Substitutions in a nanobody against the UPF0738 protein GFC30_1164

The target was the Bacillaceae UPF0738 protein GFC30_1164, or possibly one domain of it: MRKTIRITRTEKRGNELWLVSDIPSFSTEGAVPKCYMLVNSDEQAFVYIIEKGDEFVYVSIPQPCWKEIKEVLTEPLTVWLRAGTNELELIGFSEELAYLIDNIAGNANYGEEMEKAVKETFLT

The starting binder was this nanobody: QLQLVESGGGLVQAGGSLRLSCTASGSFFKVGWFRQGPGKEREFVAVIEVITGITYYVDSVKGRFTISRDNAKNTLYLQMNSLKSEDTAVYYCAALLDIGSSAYYWGKGTRVTVSS

Predicted structure:
Amino acid sequence: MRKTIRITRTEKRGNELWLVSDIPSFSTEGAVPKCYMLVNSDEQAFVYIIEKGDEFVYVSIPQPCWKEIKEVLTEPLTVWLRAGTNELELIGFSEELAYLIDNIAGNANYGEEMEKAVKETFLT
Amino acid sequence: QLQLVESGGGLVQAGGSLRLSCTASGSFFKVGWFRQGPGKEREFVAVIEVITGITYYVDSVKGRFTISRDNAKNTLYLQMNSLKSEDTAVYYCAALLDIGSSAYYWGKGTRVTVSS
Repeated sequence: MRKTIRITRTEKRGNELWLVSDIPSFSTEGAVPKCYMLVNSDEQAFVYIIEKGDEFVYVSIPQPCWKEIKEVLTEPLTVWLRAGTNELELIGFSEELAYLIDNIAGNANYGEEMEKAVKETFLT
Repeated sequence: QLQLVESGGGLVQAGGSLRLSCTASGSFFKVGWFRQGPGKEREFVAVIEVITGITYYVDSVKGRFTISRDNAKNTLYLQMNSLKSEDTAVYYCAALLDIGSSAYYWGKGTRVTVSS
């Protein structure tokens, strides 16, 4: 079973965009960012990878949050995770997101629903 | 743009070795190799999870084949040693783009022929 932290809301603080999970199922203390993002098309989520100890933790950013994270594509924002009381910069977030959006557009391998959602949110 | 381009196939004698390459650009969950022998269905050979580096092999190639990836070059390799006539197949580079899906993205394949 993959360890997942679901983002439920965002907050903008100056030049910082915060991805927030108020009551995470487990602690992210000591985690490091992996500068890598994947897709979960079944859940319509972008997933940023962090590592704690010998385990990988999947930071899931579901579709309701996408309009708010779109800004990282055009603004010089740093992106941060707040999971309970722990805070972590998600290094490389905007670059990874941009790369995935470009790959999903026009690519049926991600599924029609995912492709449509990405186009509607990020490319219009 | 996402691309999977295989190379390295050819004719080799049984007991010999061959190394396949796949240039694979993109963000992948898993990348690997499948093969399809004459008159057979496509079968799994080997896969590597990109983040963890964990590898999986079909039993018939364990100890003989090694999958590896050069992250800096976005290149996937399959080192095939102690080749048998049963290894004759078209070998496909394959990628799983998505955590939540089992649908693979496929290369065009490279032919490996093992002569006795």

The site combined target strands (M37 to N40, I49, F56, Y58), loop residues such as Y36 and S41, and helical residues including Y99, N109 and Y110. At the start, binder residues 26 to 29 lay by target Y99, Y36 and L38, binder I51 and T52 met target F56, and binder residues 97 to 99 reached from target Y110 to Y58. Numbering is sequential along each chain and follows no antibody scheme. Every structure and outcome here was computed, not measured.

The first variant changed I to V at position 51, I to D at position 54 and S to Y at position 101. Predicted affinity rose, and it became the working design. The smaller V51 kept its predecessor's contacts with target Y36, I49 and F56, while position 54 stayed off the interface. Where serine had only grazed target S41, Y101 lay against target N109. That added packing may have helped, though its effect was not isolated.

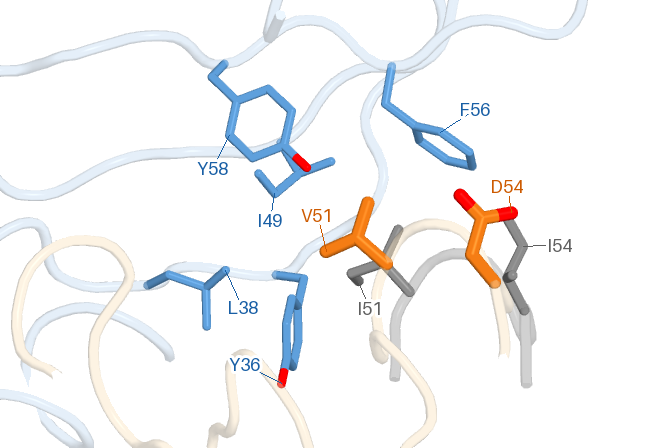
I to V at position 51 and I to D at position 54 are shown with target Y36, I49 and F56, old side chains gray, new ones orange and target residues blue. Each close-up shows one of several predicted models, with close polar atoms joined by dashes; the discussion ignores those that don't recur across predictions.

Next came G to I at position 26, F to I at position 28 and A to N at position 103, and predicted affinity fell. I26 gained packing against target Y99 and N103, position 28 kept its backbone hydrogen bond to target Y36, and binder position 103 remained marginal. These contacts do not explain the decline.

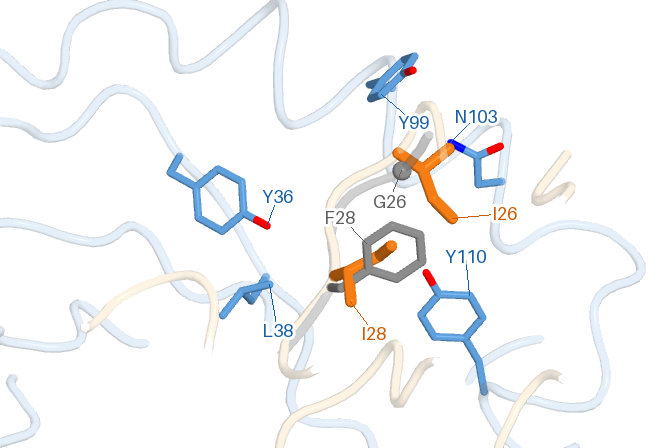
Isoleucines at positions 26 and 28 appear with target Y36, Y99 and N103.

With V to Y at position 51, L to Q at position 97 and D to N at position 98, predicted affinity fell sharply. No reliable complex emerged, so only the old contacts offer clues. Tyrosine may have crowded valine's hydrophobic patch, and polar glutamine may have been a poor replacement for leucine against target N109 and Y110. D98 had hydrogen-bonded to the side chain and backbone of target S41, and asparagine swaps an accepting oxygen for a donor group.

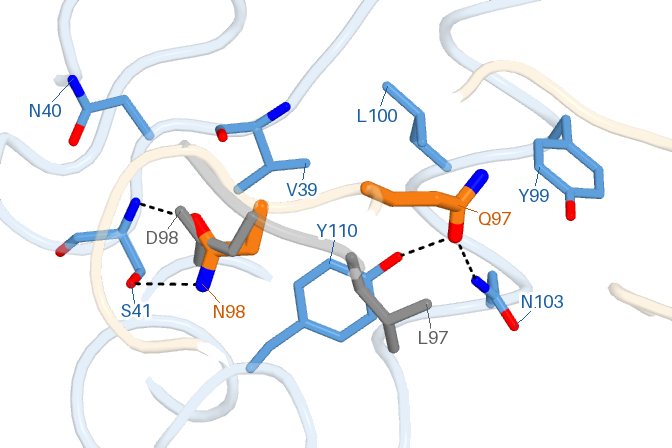
Binder Q97 and N98 are drawn with target V39, S41 and Y110.

A variant with S to T at position 27, G to D at position 100 and Y to F at position 105 was predicted to bind more weakly. T27 kept target Y36 but traded Y99 for L100. Binder D100 met target N40 but brought its negative charge near target D42, and F105 largely lost tyrosine's contact with target N109. Repulsion and lost packing are both plausible causes.

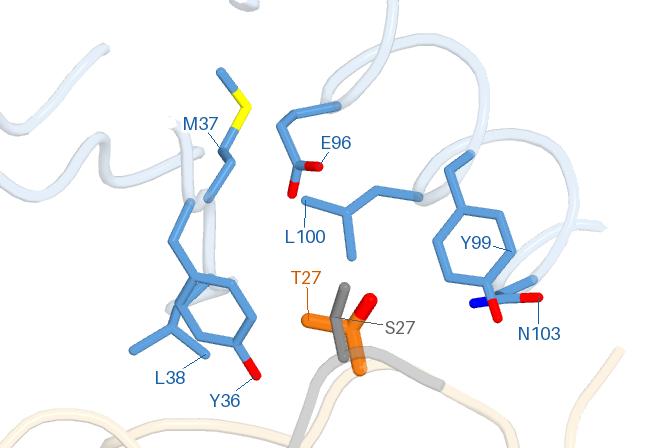
S to T at position 27 is shown with target Y36, Y99 and L100.

Changing S to W at position 27, V to L at position 51 and D to Y at position 98 greatly lowered predicted affinity and left the binding mode uncertain. Each side chain grew, perhaps crowding target Y36 or the V39 to S41 stretch where aspartate had fitted.

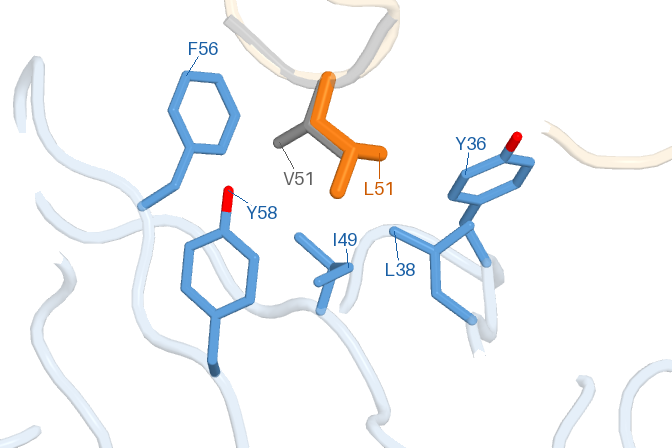
V to L at position 51 is overlaid on the earlier pose with target Y36, I49 and F56.

The next variant carried F to L at position 28, F to I at position 29 and D to N at position 98. It was predicted to bind far more weakly and could not be placed reliably. F28 had bonded to target Y36 through backbone, and F29 had rested on target R2. Losing these rings cannot be separated from altering the partner of target S41.

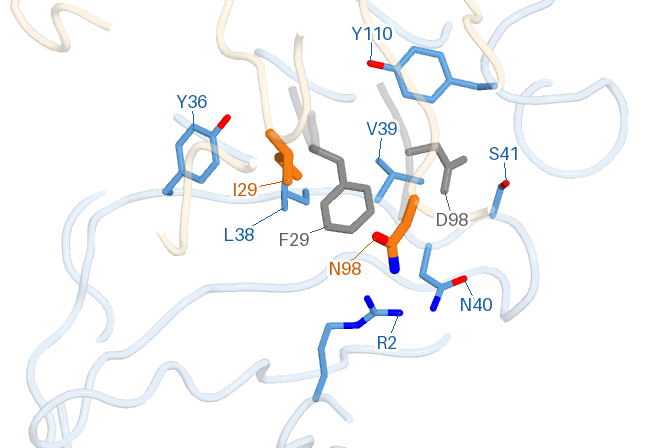
Binder I29 and N98 are laid onto the earlier pose with target R2, L38 and S41.

After S to E at position 27, F to W at position 28 and I to V at position 99, predicted affinity dropped steeply, with no dependable complex. I99 had touched target L38, N40, V47 and Y58 while pairing backbones with V39. Valine may have filled that space less well, or the larger residues at 27 and 28 may have fitted poorly beside target Y36.

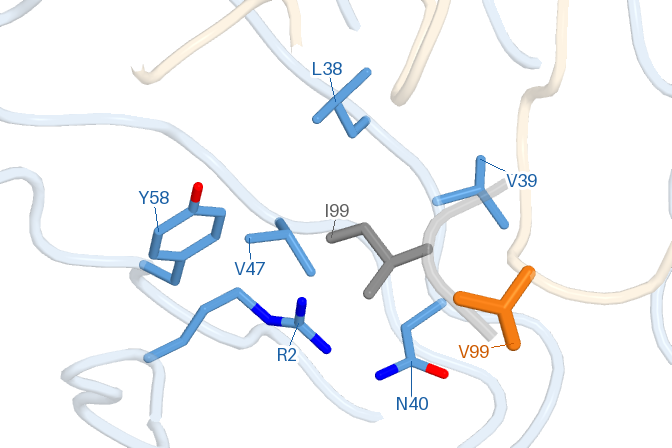
I to V at position 99 is overlaid on the earlier pose with target L38, V47 and Y58.

Substituting F to Y at position 28, I to F at position 99 and Y to R at position 101 lowered predicted affinity. Y28 and F99 preserved the old contacts, F99 also reached target R2, and R101 added target S41, Y110 and a hydrogen bond to the N109 backbone. Binder D98, however, lost its packing on target N40. A broader set of contacts did not ensure tighter predicted binding.

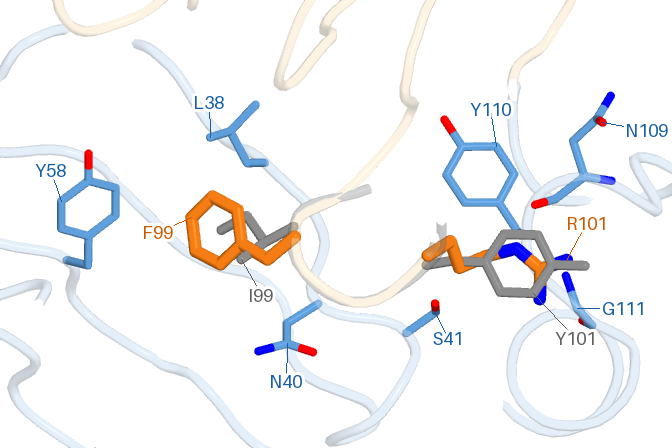
Binder F99 and R101 appear with target L38, Y58 and N109.

The combination of S to I at position 27, V to K at position 50 and D to F at position 98 was predicted to bind much more weakly. Its placement was unresolved. Possible costs include a charge where V50 had lain against target Y36, and phenylalanine's lack of a side-chain hydrogen bond for target S41.

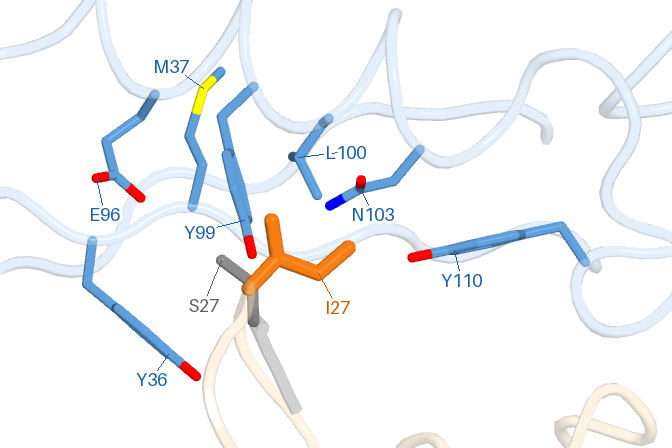
S to I at position 27 is laid onto the earlier pose with target Y36 and Y99.

Then came V to I at position 31, D to S at position 98 and A to D at position 103. Predicted affinity rose sharply, making this the working design. Position 31 stayed off the interface, and position 103 still only brushed target N109. S98 kept a hydrogen bond to target S41 and rested against V39 and Y110. Aspartate's bond to the S41 backbone was gone, but binder I99 now paired backbones with S41 as well as V39. I99 also left target L38 and V47, while binder V51 picked up L38. The smaller serine may have let the loop settle along the target strand, although the other substitutions could have contributed indirectly.

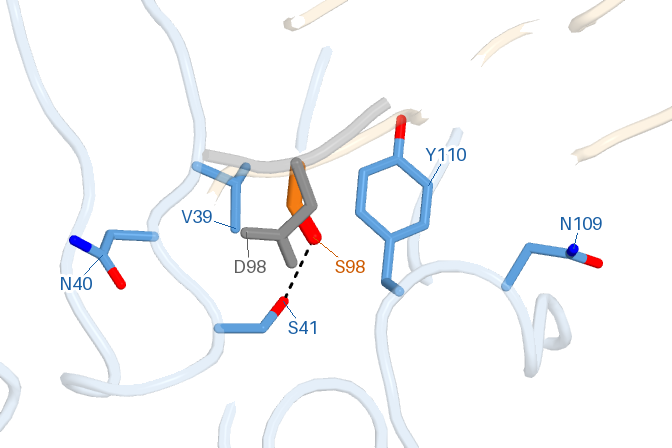
D to S at position 98 is shown with target V39, S41 and Y110.

On this background, F to Y at position 29, T to M at position 52 and L to S at position 97 caused a large fall in predicted affinity, with no trustworthy pose. F29 and T52 had been only in glancing contact, so the loss of leucine's packing against target N109 and Y110 is a reasonable suspect.

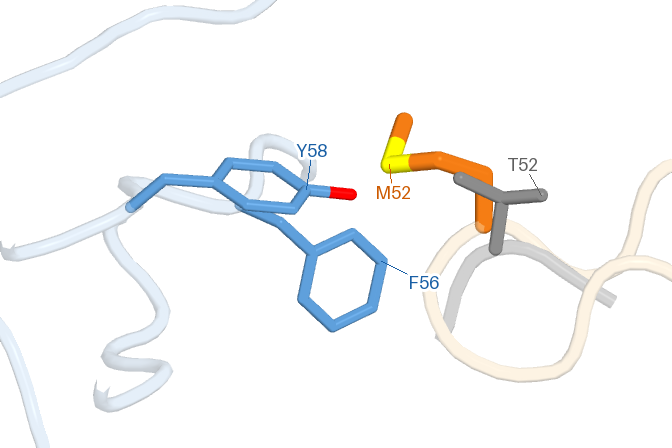
T to M at position 52 is overlaid on the earlier pose with target F56 and Y58.

With V to I at position 50, I to Y at position 99 and G to H at position 100, the nanobody was predicted to bind far more weakly and found no clear position. V50 had touched target Y36. Rings at 99 and 100, one replacing a flexible glycine, may have disturbed the backbone pairing with target V39 and S41.

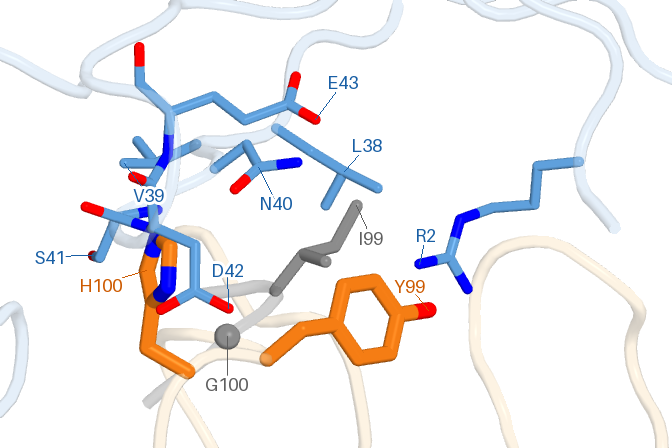
Binder Y99 and H100 are laid onto the earlier pose with target V39, S41 and D42.

Another variant made F to T at position 28, V to L at position 51 and L to G at position 97. Predicted affinity plunged, and the complex was uncertain. Glycine left no side chain to cover target N109 and Y110, and leucine may have been the wrong shape for valine's place among target Y36, L38, I49 and F56.

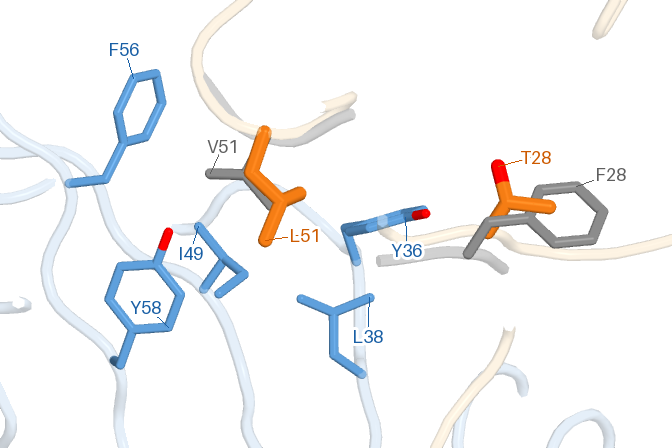
Binder T28 and L51 are overlaid on the earlier pose with target Y36, L38 and F56.

Changing G to L at position 26, S to G at position 27 and Y to D at position 101 left predicted affinity about the same, so the working design was retained. L26 lay against target Y99, and positions 26 and 27 made backbone hydrogen bonds to target N103 and Y36, respectively. D101 gave up tyrosine's contacts with target A108 to G111, and binder I99 lost its bond to target S41. The gains and losses may have cancelled.

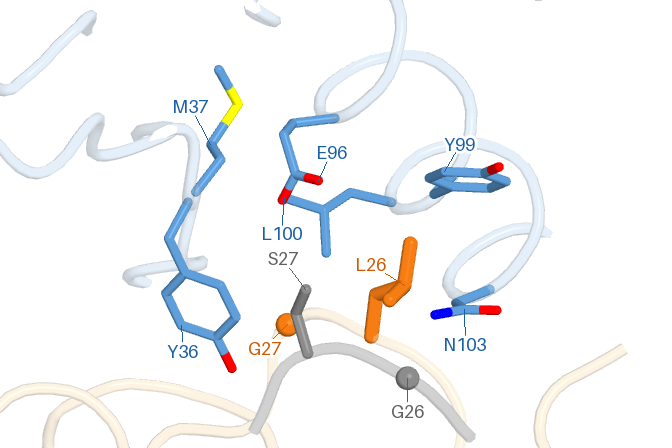
Binder L26 and G27 are drawn with target Y36, Y99 and N103.

When F to I at position 28 was joined by two reversions, V to I at position 51 and Y to S at position 101, predicted affinity fell. I28 kept the backbone bond to target Y36, but I51 lacked valine's contact with target L38, and binder V50 parted from Y36. S101 hydrogen-bonded to the target N109 backbone without replacing the ring's packing on N109, Y110 and G111. Thinner packing probably contributed.

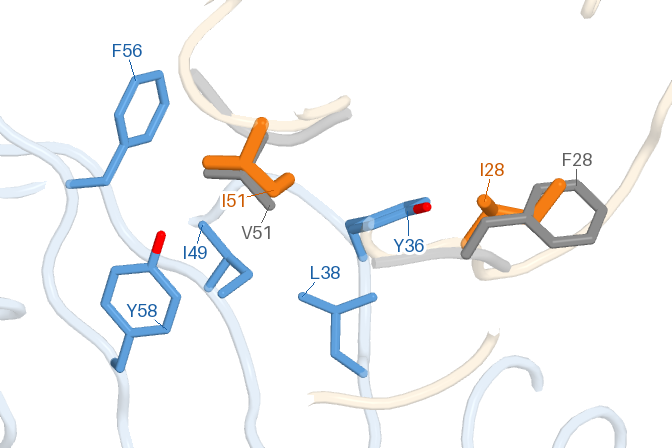
Isoleucines at positions 28 and 51 appear with target Y36, L38 and I49.

A variant with F to R at position 29, Y to N at position 104 and Y to F at position 105 was predicted to bind much more weakly, without a settled pose. Both tyrosines had engaged target N109, Y104 by a backbone hydrogen bond and Y105 by packing. Those contacts may have suffered, and the new arginine may have been repelled by target R2.

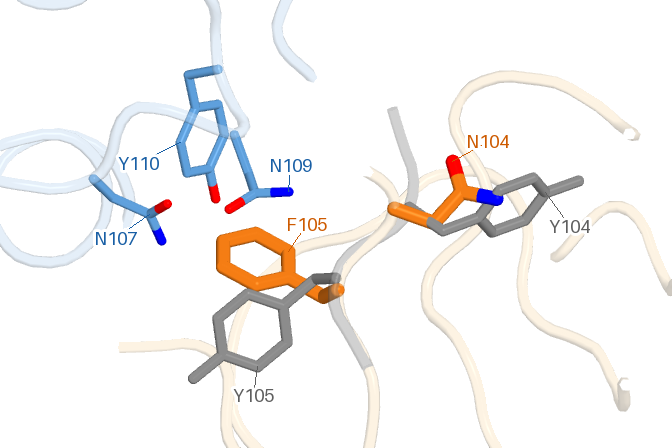
Binder N104 and F105 are laid onto the earlier pose with target N107, N109 and Y110.

Following G to M at position 26, S to V at position 27 and S to M at position 98, predicted affinity fell steeply and no credible complex was modelled. Long, nonpolar methionine was unlikely to reproduce serine's bond to target S41, though added bulk beside target Y99 and Y36 may also have mattered.

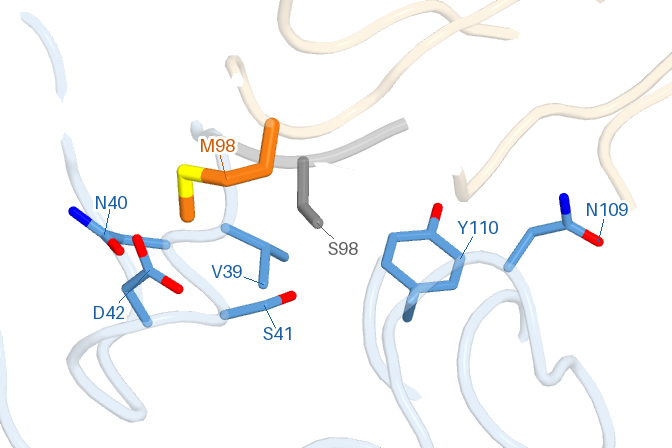
S to M at position 98 is overlaid on the earlier pose with target V39, S41 and Y110.

The substitutions F to W at position 28, L to E at position 97 and I to P at position 99 gave far weaker predicted binding and an unresolved interface. Proline lacks a backbone NH, so it probably disrupted the pairing with target V39 and S41, while glutamate put a charge where leucine had met target Y110.

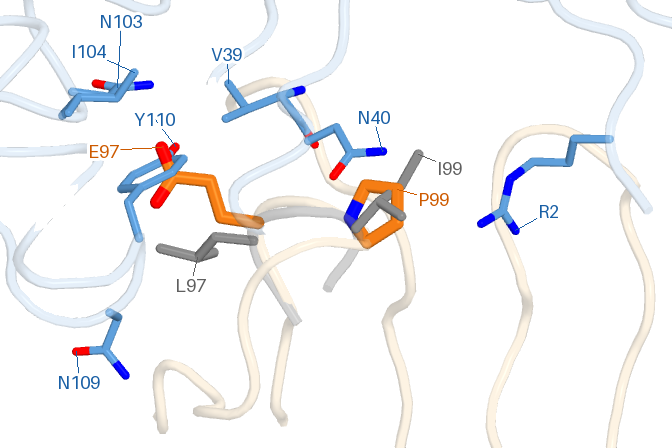
Binder E97 and P99 are laid onto the earlier pose with target V39, N40 and Y110.

With T to Y at position 52, L to E at position 97 and Y to N at position 105, predicted affinity again fell sharply, and the pose was unreliable. T52 had merely skimmed target F56 and Y58, but L97 and Y105 had both rested on target N109, a fit that more polar replacements may not have sustained.

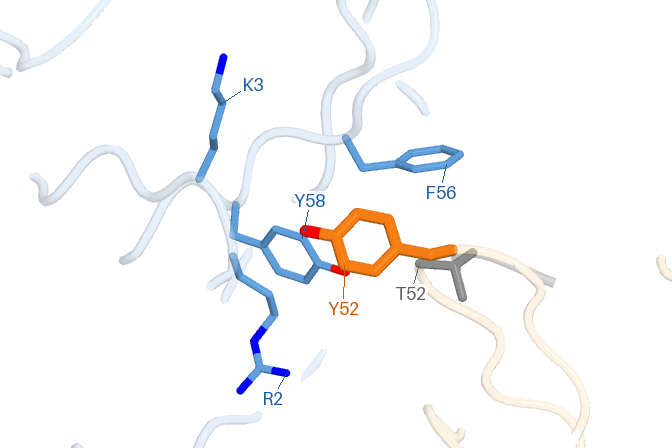
T to Y at position 52 is overlaid on the earlier pose with target F56 and Y58.

The best design overall was the tenth variant, carrying I31, V51, D54, S98, Y101 and D103. It had a confidently modelled interface and was predicted to bind far more tightly than the start: QLQLVESGGGLVQAGGSLRLSCTASGSFFKIGWFRQGPGKEREFVAVIEVVTGDTYYVDSVKGRFTISRDNAKNTLYLQMNSLKSEDTAVYYCAALLSIGYSDYYWGKGTRVTVSS

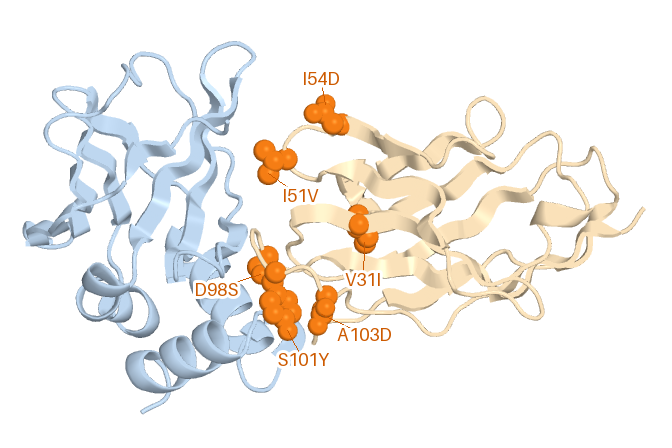
The final complex shows the target in pale blue and the binder in pale orange, with changed side chains as orange spheres.

For this target, the predictions favored a binder loop running along target V39 to S41, with hydrophobic leucine at 97, a small hydrogen-bonding serine at 98, isoleucine pairing its backbone at 99 and glycine at 100. Around it, they favored compact valines at 50 and 51 against target Y36, backbone hydrogen bonds from binder residues 26 to 28, and tyrosines at 101, 104 and 105 by target N109. They disfavored variants with polar residues or glycine at 97, asparagine or bulky residues at 98, replacements for I99, or a negative charge near target D42. Because substitutions always came in groups, each single-position preference remains an inference.